# Side-chain swaps in a minibinder for a Naegleria copper chaperone

The target, cytochrome c oxidase copper chaperone from Naegleria: MSCETIKSLLSECQQNNADDVSKCKWAEKALQLCTKQTTLENELSLIEKSLSEAPRTPAKKICCSCPDIKKIRDSCLITNGEDNAECKYLITAYRLCLRDVGFSREQANL

The starting binder, an 86-residue minibinder: MKTEEEKKEEKRKEKRKLMVEVAAEFLELMKTAKKLGESSSLRSIALALFLELLLEMEKGEADPDDIEDPMEFFKLLKKAVEKKHQ

Three binder helices meet a largely helical site. Helix 1 runs along target Ile72, Cys76 and Leu90, with polar contacts to target Asp100 and Asn80 toward either end. Helix 2 spans two target patches, one around Glu86 and Tyr89 and another around Trp26, Lys29, Ala30 and Leu33. Helix 3 covers target Trp26 and Leu9.

All structures and outcomes here are computed rather than measured, and real binding may differ. Each trial makes two swaps in the best design so far, initially the starting binder.

## Trial 1: Lys34His/Leu47Trp

Engineered into the starting design, Lys34His/Leu47Trp is predicted to loosen binding. Binder Lys34 originally hydrogen-bonds to target Asn80, while Leu47 rests against target Leu40, Glu86 and Tyr89. Histidine may be too short for that bond, or tryptophan too bulky for that space, but the variant cannot be placed reliably. Neither swap is kept.

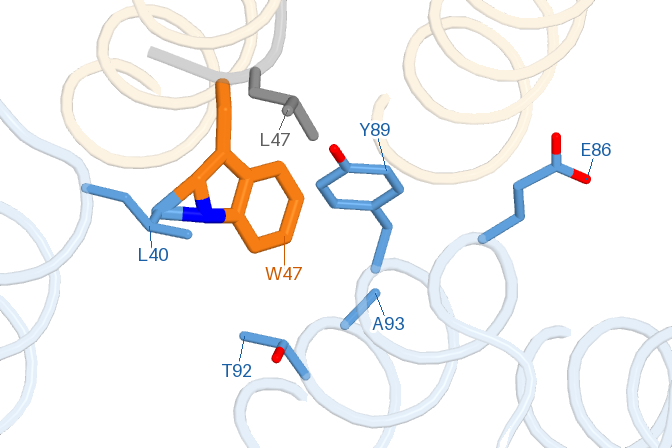
Leu47Trp, with the old side chain gray, the new one orange, and target residues including Leu40, Glu86 and Tyr89 blue. Only one of the repeated predictions is pictured each time, with dashes for its possible hydrogen bonds; the discussion ignores those that don't recur across predictions.

## Trial 2: Val20Lys/Glu52Gln

Versus the starting design, Val20Lys/Glu52Gln is predicted to be the weaker binder and is dropped. Binder Val20 touches target Asp68 and Ile69, and Glu52 forms a salt bridge with target Lys29. The new contacts are uncertain; plausible costs are a charge beside a nonpolar isoleucine and the loss of an ion pair.

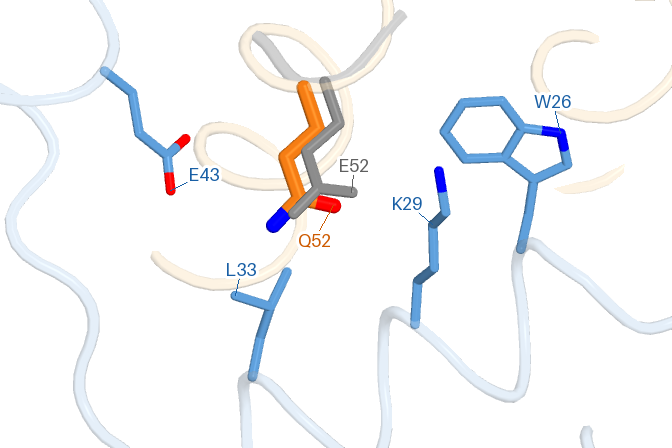
Glu52Gln, overlaid on the earlier pose, near target Trp26, Lys29 and Glu43.

## Trial 3: Lys34Leu/Ile45Tyr

One would expect Lys34Leu/Ile45Tyr to bind far more weakly than the starting design. Leucine cannot supply the side-chain hydrogen bond to target Asn80. Binder Ile45 nestles among target Ile6, Ala30, Leu33 and Cys34, where a large ring with a polar tip may fit poorly. No dependable structure emerges to check this, and the pair is discarded.

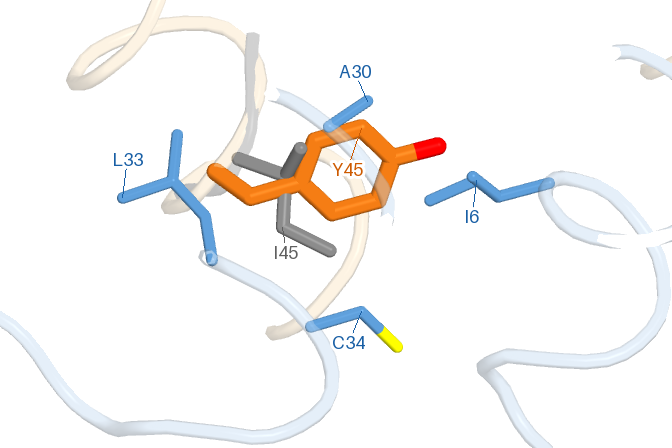
Ile45Tyr, overlaid on the earlier pose, among target Ile6, Ala30, Leu33 and Cys34.

## Trial 4: Arg12Ile/Met30Phe

The change is Arg12Ile/Met30Phe, and the predicted hold on the target is looser. Binder Arg12 lies against target Arg56 and Asp100, and Met30 against target Glu86. Isoleucine removes a positive charge near Arg56, but also any attraction to Asp100, while phenylalanine replaces a flexible chain with a rigid ring. The variant's placement is unresolved, and the starting design stays.

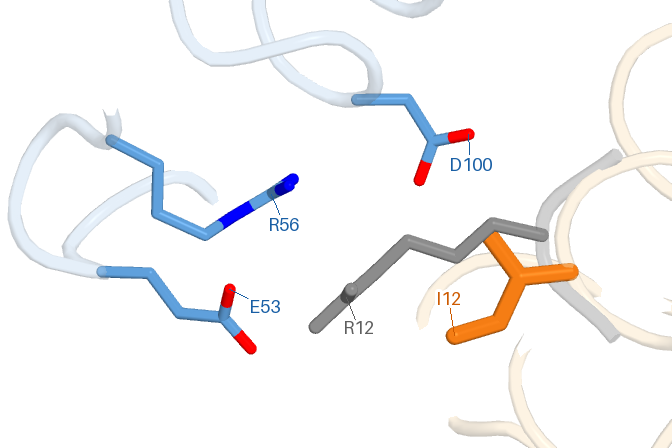
Arg12Ile, overlaid on the earlier pose, near target Arg56 and Asp100.

## Trial 5: Leu47Arg/Leu54Lys

Against this target, Leu47Arg/Leu54Lys makes for a far worse predicted binder and is set aside. Binder Leu47 meets target Leu40, Glu86 and Tyr89, and Leu54 meets target Ala93 and Leu96. The latter patch is nonpolar, so burying a lysine there could be expensive, although no trustworthy pose supports this inference.

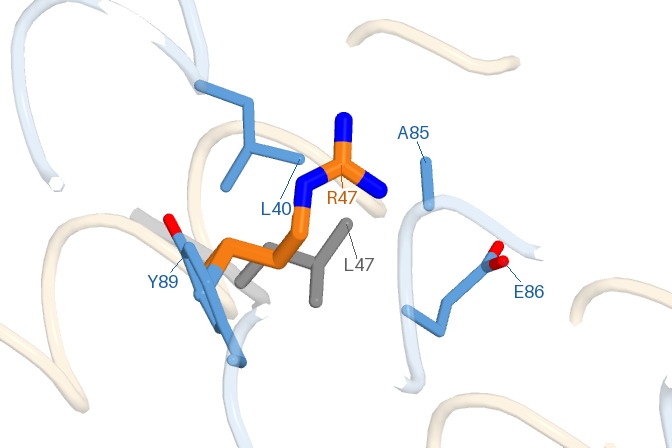
Leu47Arg beside target Leu40, Glu86 and Tyr89.

## Trial 6: Ala24Leu/Glu56Asp

For Ala24Leu/Glu56Asp, the computed verdict is a large loss. Binder Ala24 only grazes target Ile72, while Glu56 pairs with target Lys25 and Lys29 and leans on Trp26. Leucine may crowd the interface, or the shorter aspartate may miss the lysines; the modelled complex is too uncertain to say. Both swaps are dropped.

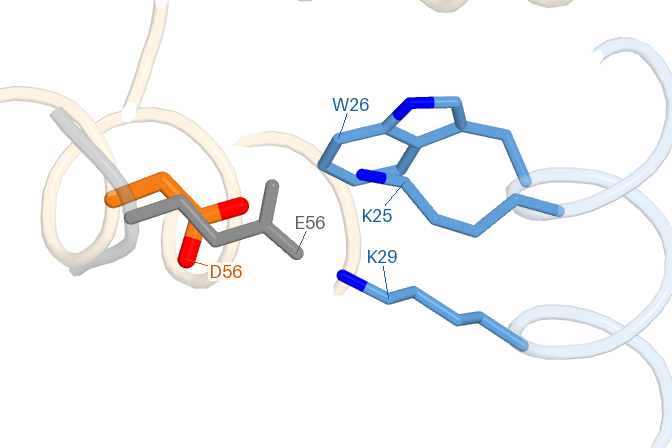
Glu56Asp beside target Lys25, Trp26 and Lys29.

## Trial 7: Lys34Arg/Leu47Arg

Built into the starting design, Lys34Arg/Leu47Arg is predicted to tighten binding greatly, giving a new best design so far. Binder Arg34 keeps the hydrogen bond to target Asn80 and adds a salt bridge to Glu86. Binder Arg47 gives up target Leu40, stays against Glu86 and Tyr89, and also pairs with Glu86. Elsewhere, binder Leu27, Ala48 and Glu52 gain contacts with target Leu90, Leu40 and Trp26, respectively.

Arginine plausibly suits this patch because its long chain can lie along a ring while its tip approaches an acid. Since Leu47Arg also appears in trial 5, the accompanying swap evidently matters.

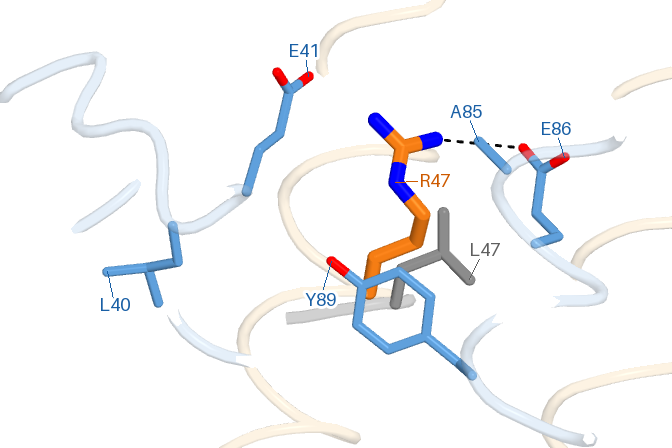
Leu47Arg among target Leu40, Glu41, Glu86 and Tyr89.

## Trial 8: Arg47Tyr/Phe50Leu

Versus the best design so far, Arg47Tyr/Phe50Leu is predicted to be much the weaker binder and is not kept. Tyrosine lacks the charge that pairs binder Arg47 with target Glu86, and leucine offers less surface than Phe50 to target Tyr89, Leu90 and Ala93. Either could matter, but the new contacts cannot be established.

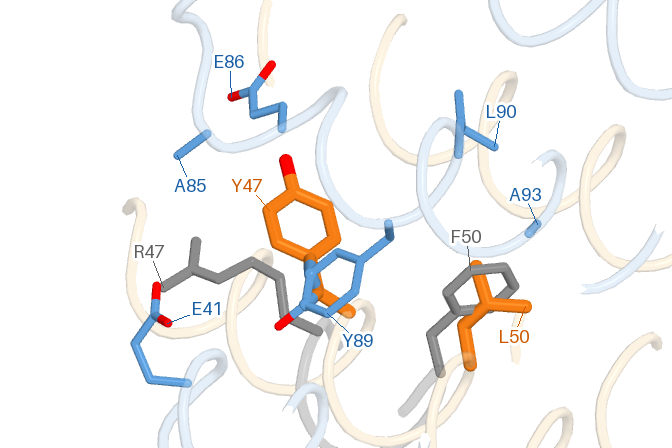
Arg47Tyr/Phe50Leu beside target Glu86, Tyr89, Leu90 and Ala93.

## Trial 9: Met30Phe/Leu77Met

One would expect Met30Phe/Leu77Met to bind far more weakly than the best design so far. Binder Phe30 retains methionine's contact with target Glu86 and adds Cys76 and Asn80, whereas Met77 only brushes target Leu9, which leucine covers. Binder Lys15 and Met19 gain target Asp100 and Ala93, but binder Arg34 loses its bridge to target Glu86 and Ile45 leaves target Leu33. Added contacts need not repay disturbed ones, and the pair is dropped.

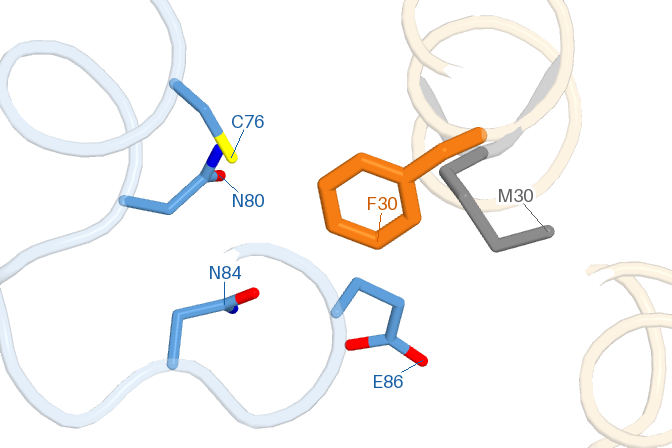
Met30Phe beside target Cys76, Asn80 and Glu86.

## Trial 10: Lys31Thr/Glu52Thr

With Lys31Thr/Glu52Thr, the modelled hold on the target is looser, so neither swap stays. Binder position 31 loses a marginal touch on target Ser75. Binder Thr52 still meets target Trp26 and Lys29 but cannot form glutamate's salt bridge. That may contribute, as may the loss of binder Arg34's bridge and of packing by binder Ile45 and Ala48.

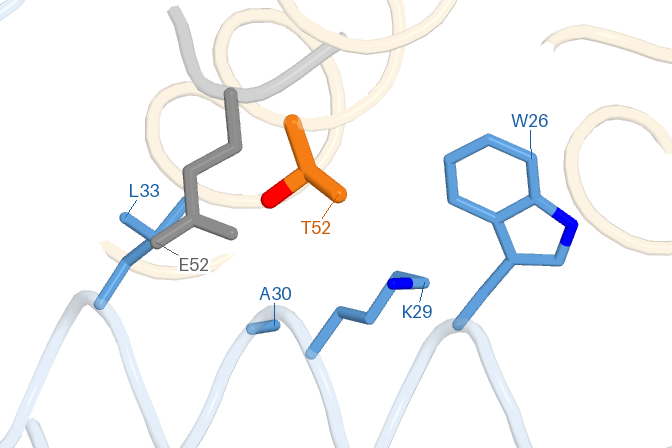
Glu52Thr beside target Trp26 and Lys29.

## Trial 11: Arg34His/Glu56Tyr

Arg34His/Glu56Tyr makes for a worse predicted binder and is discarded. Binder Arg34 engages target Asn80 and Glu86, and Glu56 pairs with target Lys29; neither replacement keeps a lasting contact. New interactions from binder Met19, Ser41 and Leu42 apparently do not compensate for trading two charged chains for largely neutral rings.

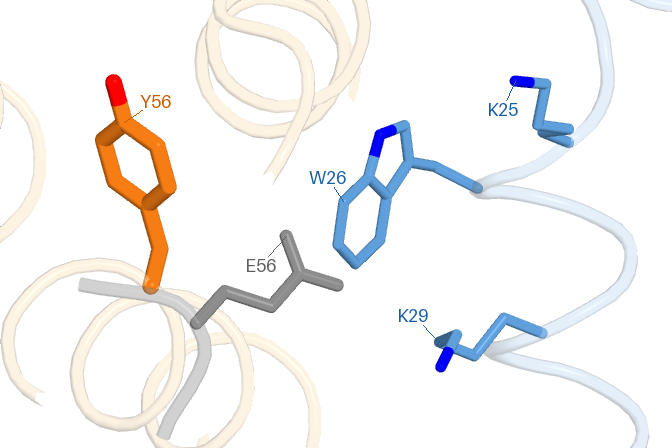
Glu56Tyr near target Lys25, Trp26 and Lys29.

## Trial 12: Arg43Met/Leu51Gly

For Arg43Met/Leu51Gly, the computed verdict is a loss, and the pair is dropped. Methionine removes binder Arg43's salt bridge to target Glu86. Binder Leu51 contacts target Leu40, Glu43, Leu44, Ile47 and Tyr89, whereas glycine scarcely reaches the last two. Binder Arg34 and Glu52 also lose their bridges. Weaker charge pairing, reduced packing and glycine's tendency to destabilize helices are all possible causes.

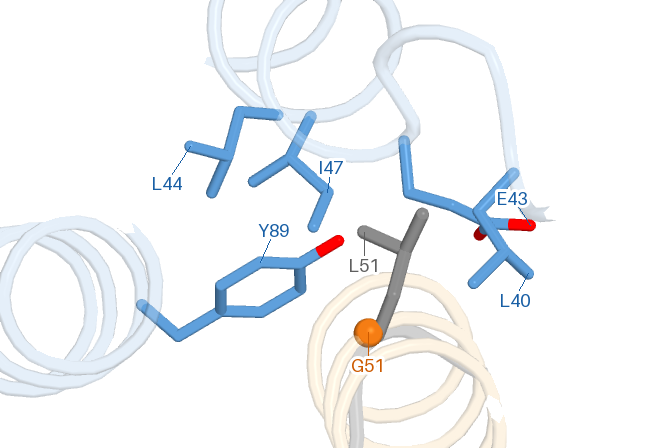
Leu51Gly among target Leu40, Glu43, Leu44, Ile47 and Tyr89.

## Trial 13: Arg47Lys/Glu52Asp

Introduced into the best design so far, Arg47Lys/Glu52Asp is predicted to roughly preserve binding and is not adopted. Binder Asp52 keeps both the contact with target Trp26 and the bridge to Lys29. Binder Lys47 lies against target Glu86 and Tyr89 without arginine's salt bridge. Both swaps conserve charge, which suggests that charge may matter more here than that particular bridge.

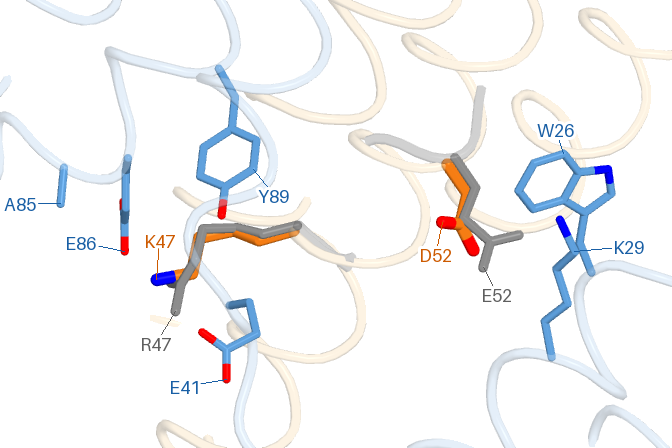
Arg47Lys/Glu52Asp with target Trp26, Lys29, Glu86 and Tyr89.

## Trial 14: Arg12Asn/Arg47His

Versus the best design so far, Arg12Asn/Arg47His is expected to be a far weaker binder and is set aside. Binder Asn12 loses target Asp100 and hardly reaches Arg56. Binder His47 touches target Leu40 and Tyr89 but no longer Glu86. Both swaps withdraw a long, positive chain from a target acid, a plausible source of the decline.

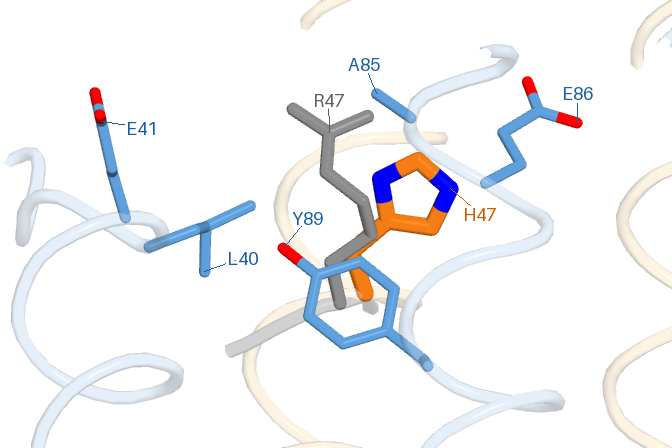
Arg47His beside target Leu40, Glu86 and Tyr89.

## Trial 15: Leu51Ala/Pro70Leu

One would expect Leu51Ala/Pro70Leu to bind more tightly than the best design so far, and both swaps are carried forward. Binder Ala51 keeps only target Glu43 and Tyr89 from leucine's broad patch. Binder Leu70, like proline, rests on target Trp26. Nearby, the backbone of binder Asp66 gains a hydrogen bond to that tryptophan, and binder Asp69 meets target Lys23. Binder Phe50, Leu54 and Glu56 lose their links to target Ala93, Ile47 and Lys29, respectively.

Contacts at the swapped positions do not explain the gain. Removing proline may let helix 3 settle differently, while alanine, unlike glycine, favors a helix.

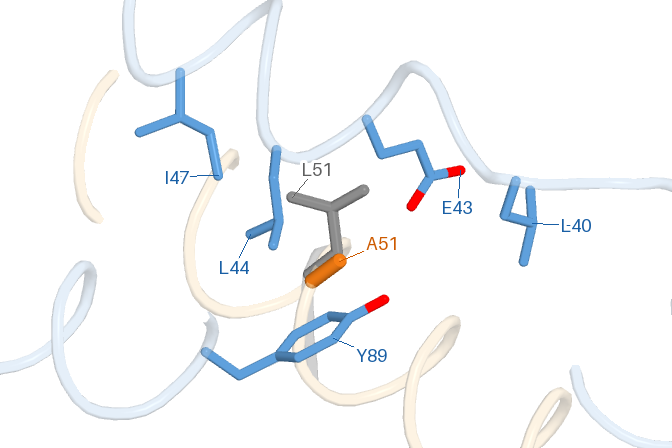
Leu51Ala among target Leu40, Glu43, Leu44, Ile47 and Tyr89.

## Trial 16: Leu27Met/Arg34Tyr

The change is Leu27Met/Arg34Tyr, and the predicted hold is about the same, so the design stays as it is. Binder Met27 keeps target Cys76 and Leu90 and trades Ile72 for Glu86. Binder Tyr34 finds no stable partner, and positions 34 and 43 both lose their bridges to target Glu86. Those bridges appear dispensable in this setting, though the contacts do not clearly show why.

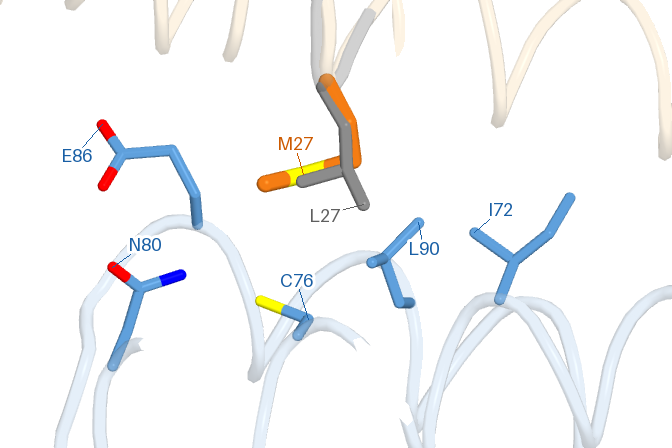
Leu27Met among target Ile72, Cys76, Glu86 and Leu90.

## Trial 17: Phe50Tyr/Phe73Arg

Phe50Tyr/Phe73Arg makes for a far worse predicted binder and is discarded. Binder Phe50 lies against target Tyr89 and Leu90, and Phe73 sits among target Leu9, Trp26, Ala27 and Ala30. Burying a hydroxyl or a charge on such nonpolar surfaces is probably costly, although the variant yields no reliable arrangement to inspect.

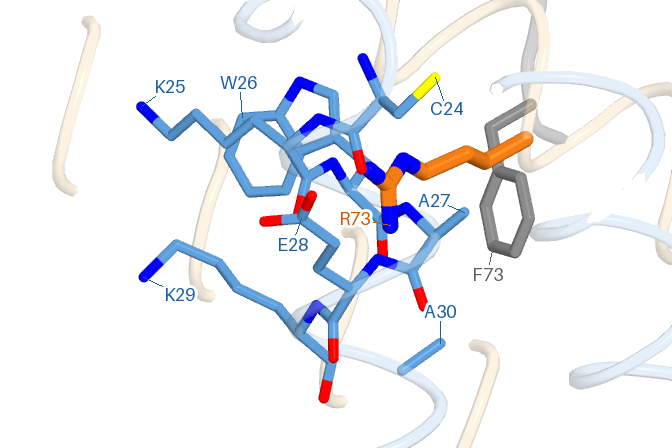
Phe73Arg, overlaid on the earlier pose, near target Trp26, Ala27 and Ala30.

## Trial 18: Arg12Lys/Ser39Thr

For Arg12Lys/Ser39Thr, the computed verdict is a loss, and neither swap is kept. Binder Lys12 remains near the like charge of target Arg56 and replaces arginine's packing with a salt bridge to target Asp100 and a hydrogen bond to its backbone. In a binder loop, Thr39 loses only a faint touch on target Ser2. These contacts leave the outcome unexplained.

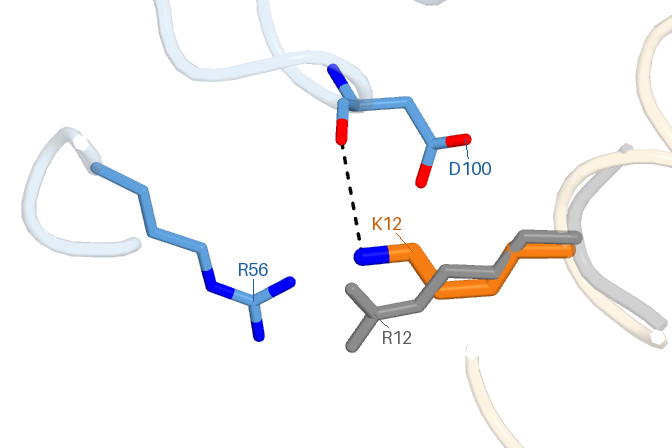
Arg12Lys beside target Arg56 and Asp100.

## Trial 19: Arg47Leu/Leu55Met

Engineered into the best design so far, Arg47Leu/Leu55Met is predicted to loosen binding and is dropped. Binder Arg47 by now touches target Glu86 and Tyr89 without a salt bridge, and leucine does likewise. Binder position 55 shifts from target Ile47 to Leu40, while binder Leu27 and Ala51 lose target Leu90 and Glu43. Either altered packing or the loss of longer-range attraction to Glu86 could be responsible.

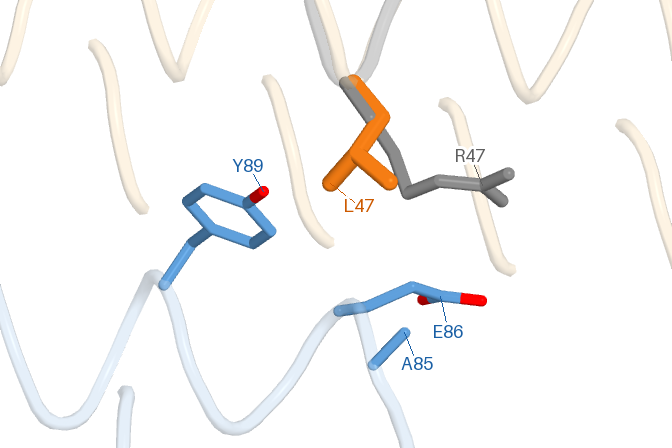
Arg47Leu beside target Ala85, Glu86 and Tyr89.

## The final design: Lys34Arg/Leu47Arg/Leu51Ala/Pro70Leu

The best design overall combines the swaps of trials 7 and 15. It has a confidently modelled interface and is predicted to bind far better than the start.

Its sequence is: MKTEEEKKEEKRKEKRKLMVEVAAEFLELMKTARKLGESSSLRSIARALFAELLLEMEKGEADPDDIEDLMEFFKLLKKAVEKKHQ

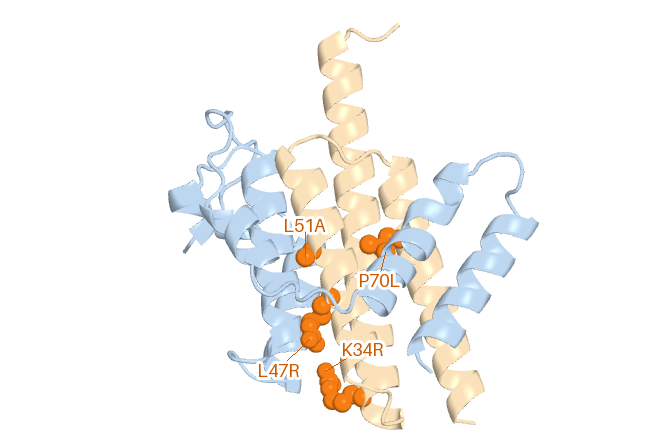
The final complex, with the target pale blue, the binder pale orange, and side chains that differ from the start as orange spheres.

## What this target wants from a binder

Because every trial pairs two swaps, preferences at single positions remain inferences. The predictions favor long, positive side chains around target Glu86, supplied by binder Arg34, Arg43 and Arg47. The case is strongest at position 47, where lysine also appears acceptable; position 34 can take tyrosine alongside Leu27Met. They also favor retaining acids at binder positions 52 and 56, facing target Lys29 and Lys25, and arginine at 12. Binder Arg16, never varied, pairs with target Asp100.

Nonpolar residues carry much of the remaining modelled interface: binder Ile45 and Leu49 against target Ala30 and Leu33, Phe50 against target Tyr89 and Leu90, Leu54 against target Ala93 and Leu96, and Leu70 and Phe73 against target Trp26. Larger is not always better, since alanine at binder position 51 is favored together with leucine at 70.

The predictions disfavor variants that put charges at binder positions 54 or 73, rings at 30, 45 or 47, glycine at 51, or neutral side chains at 52 or 56.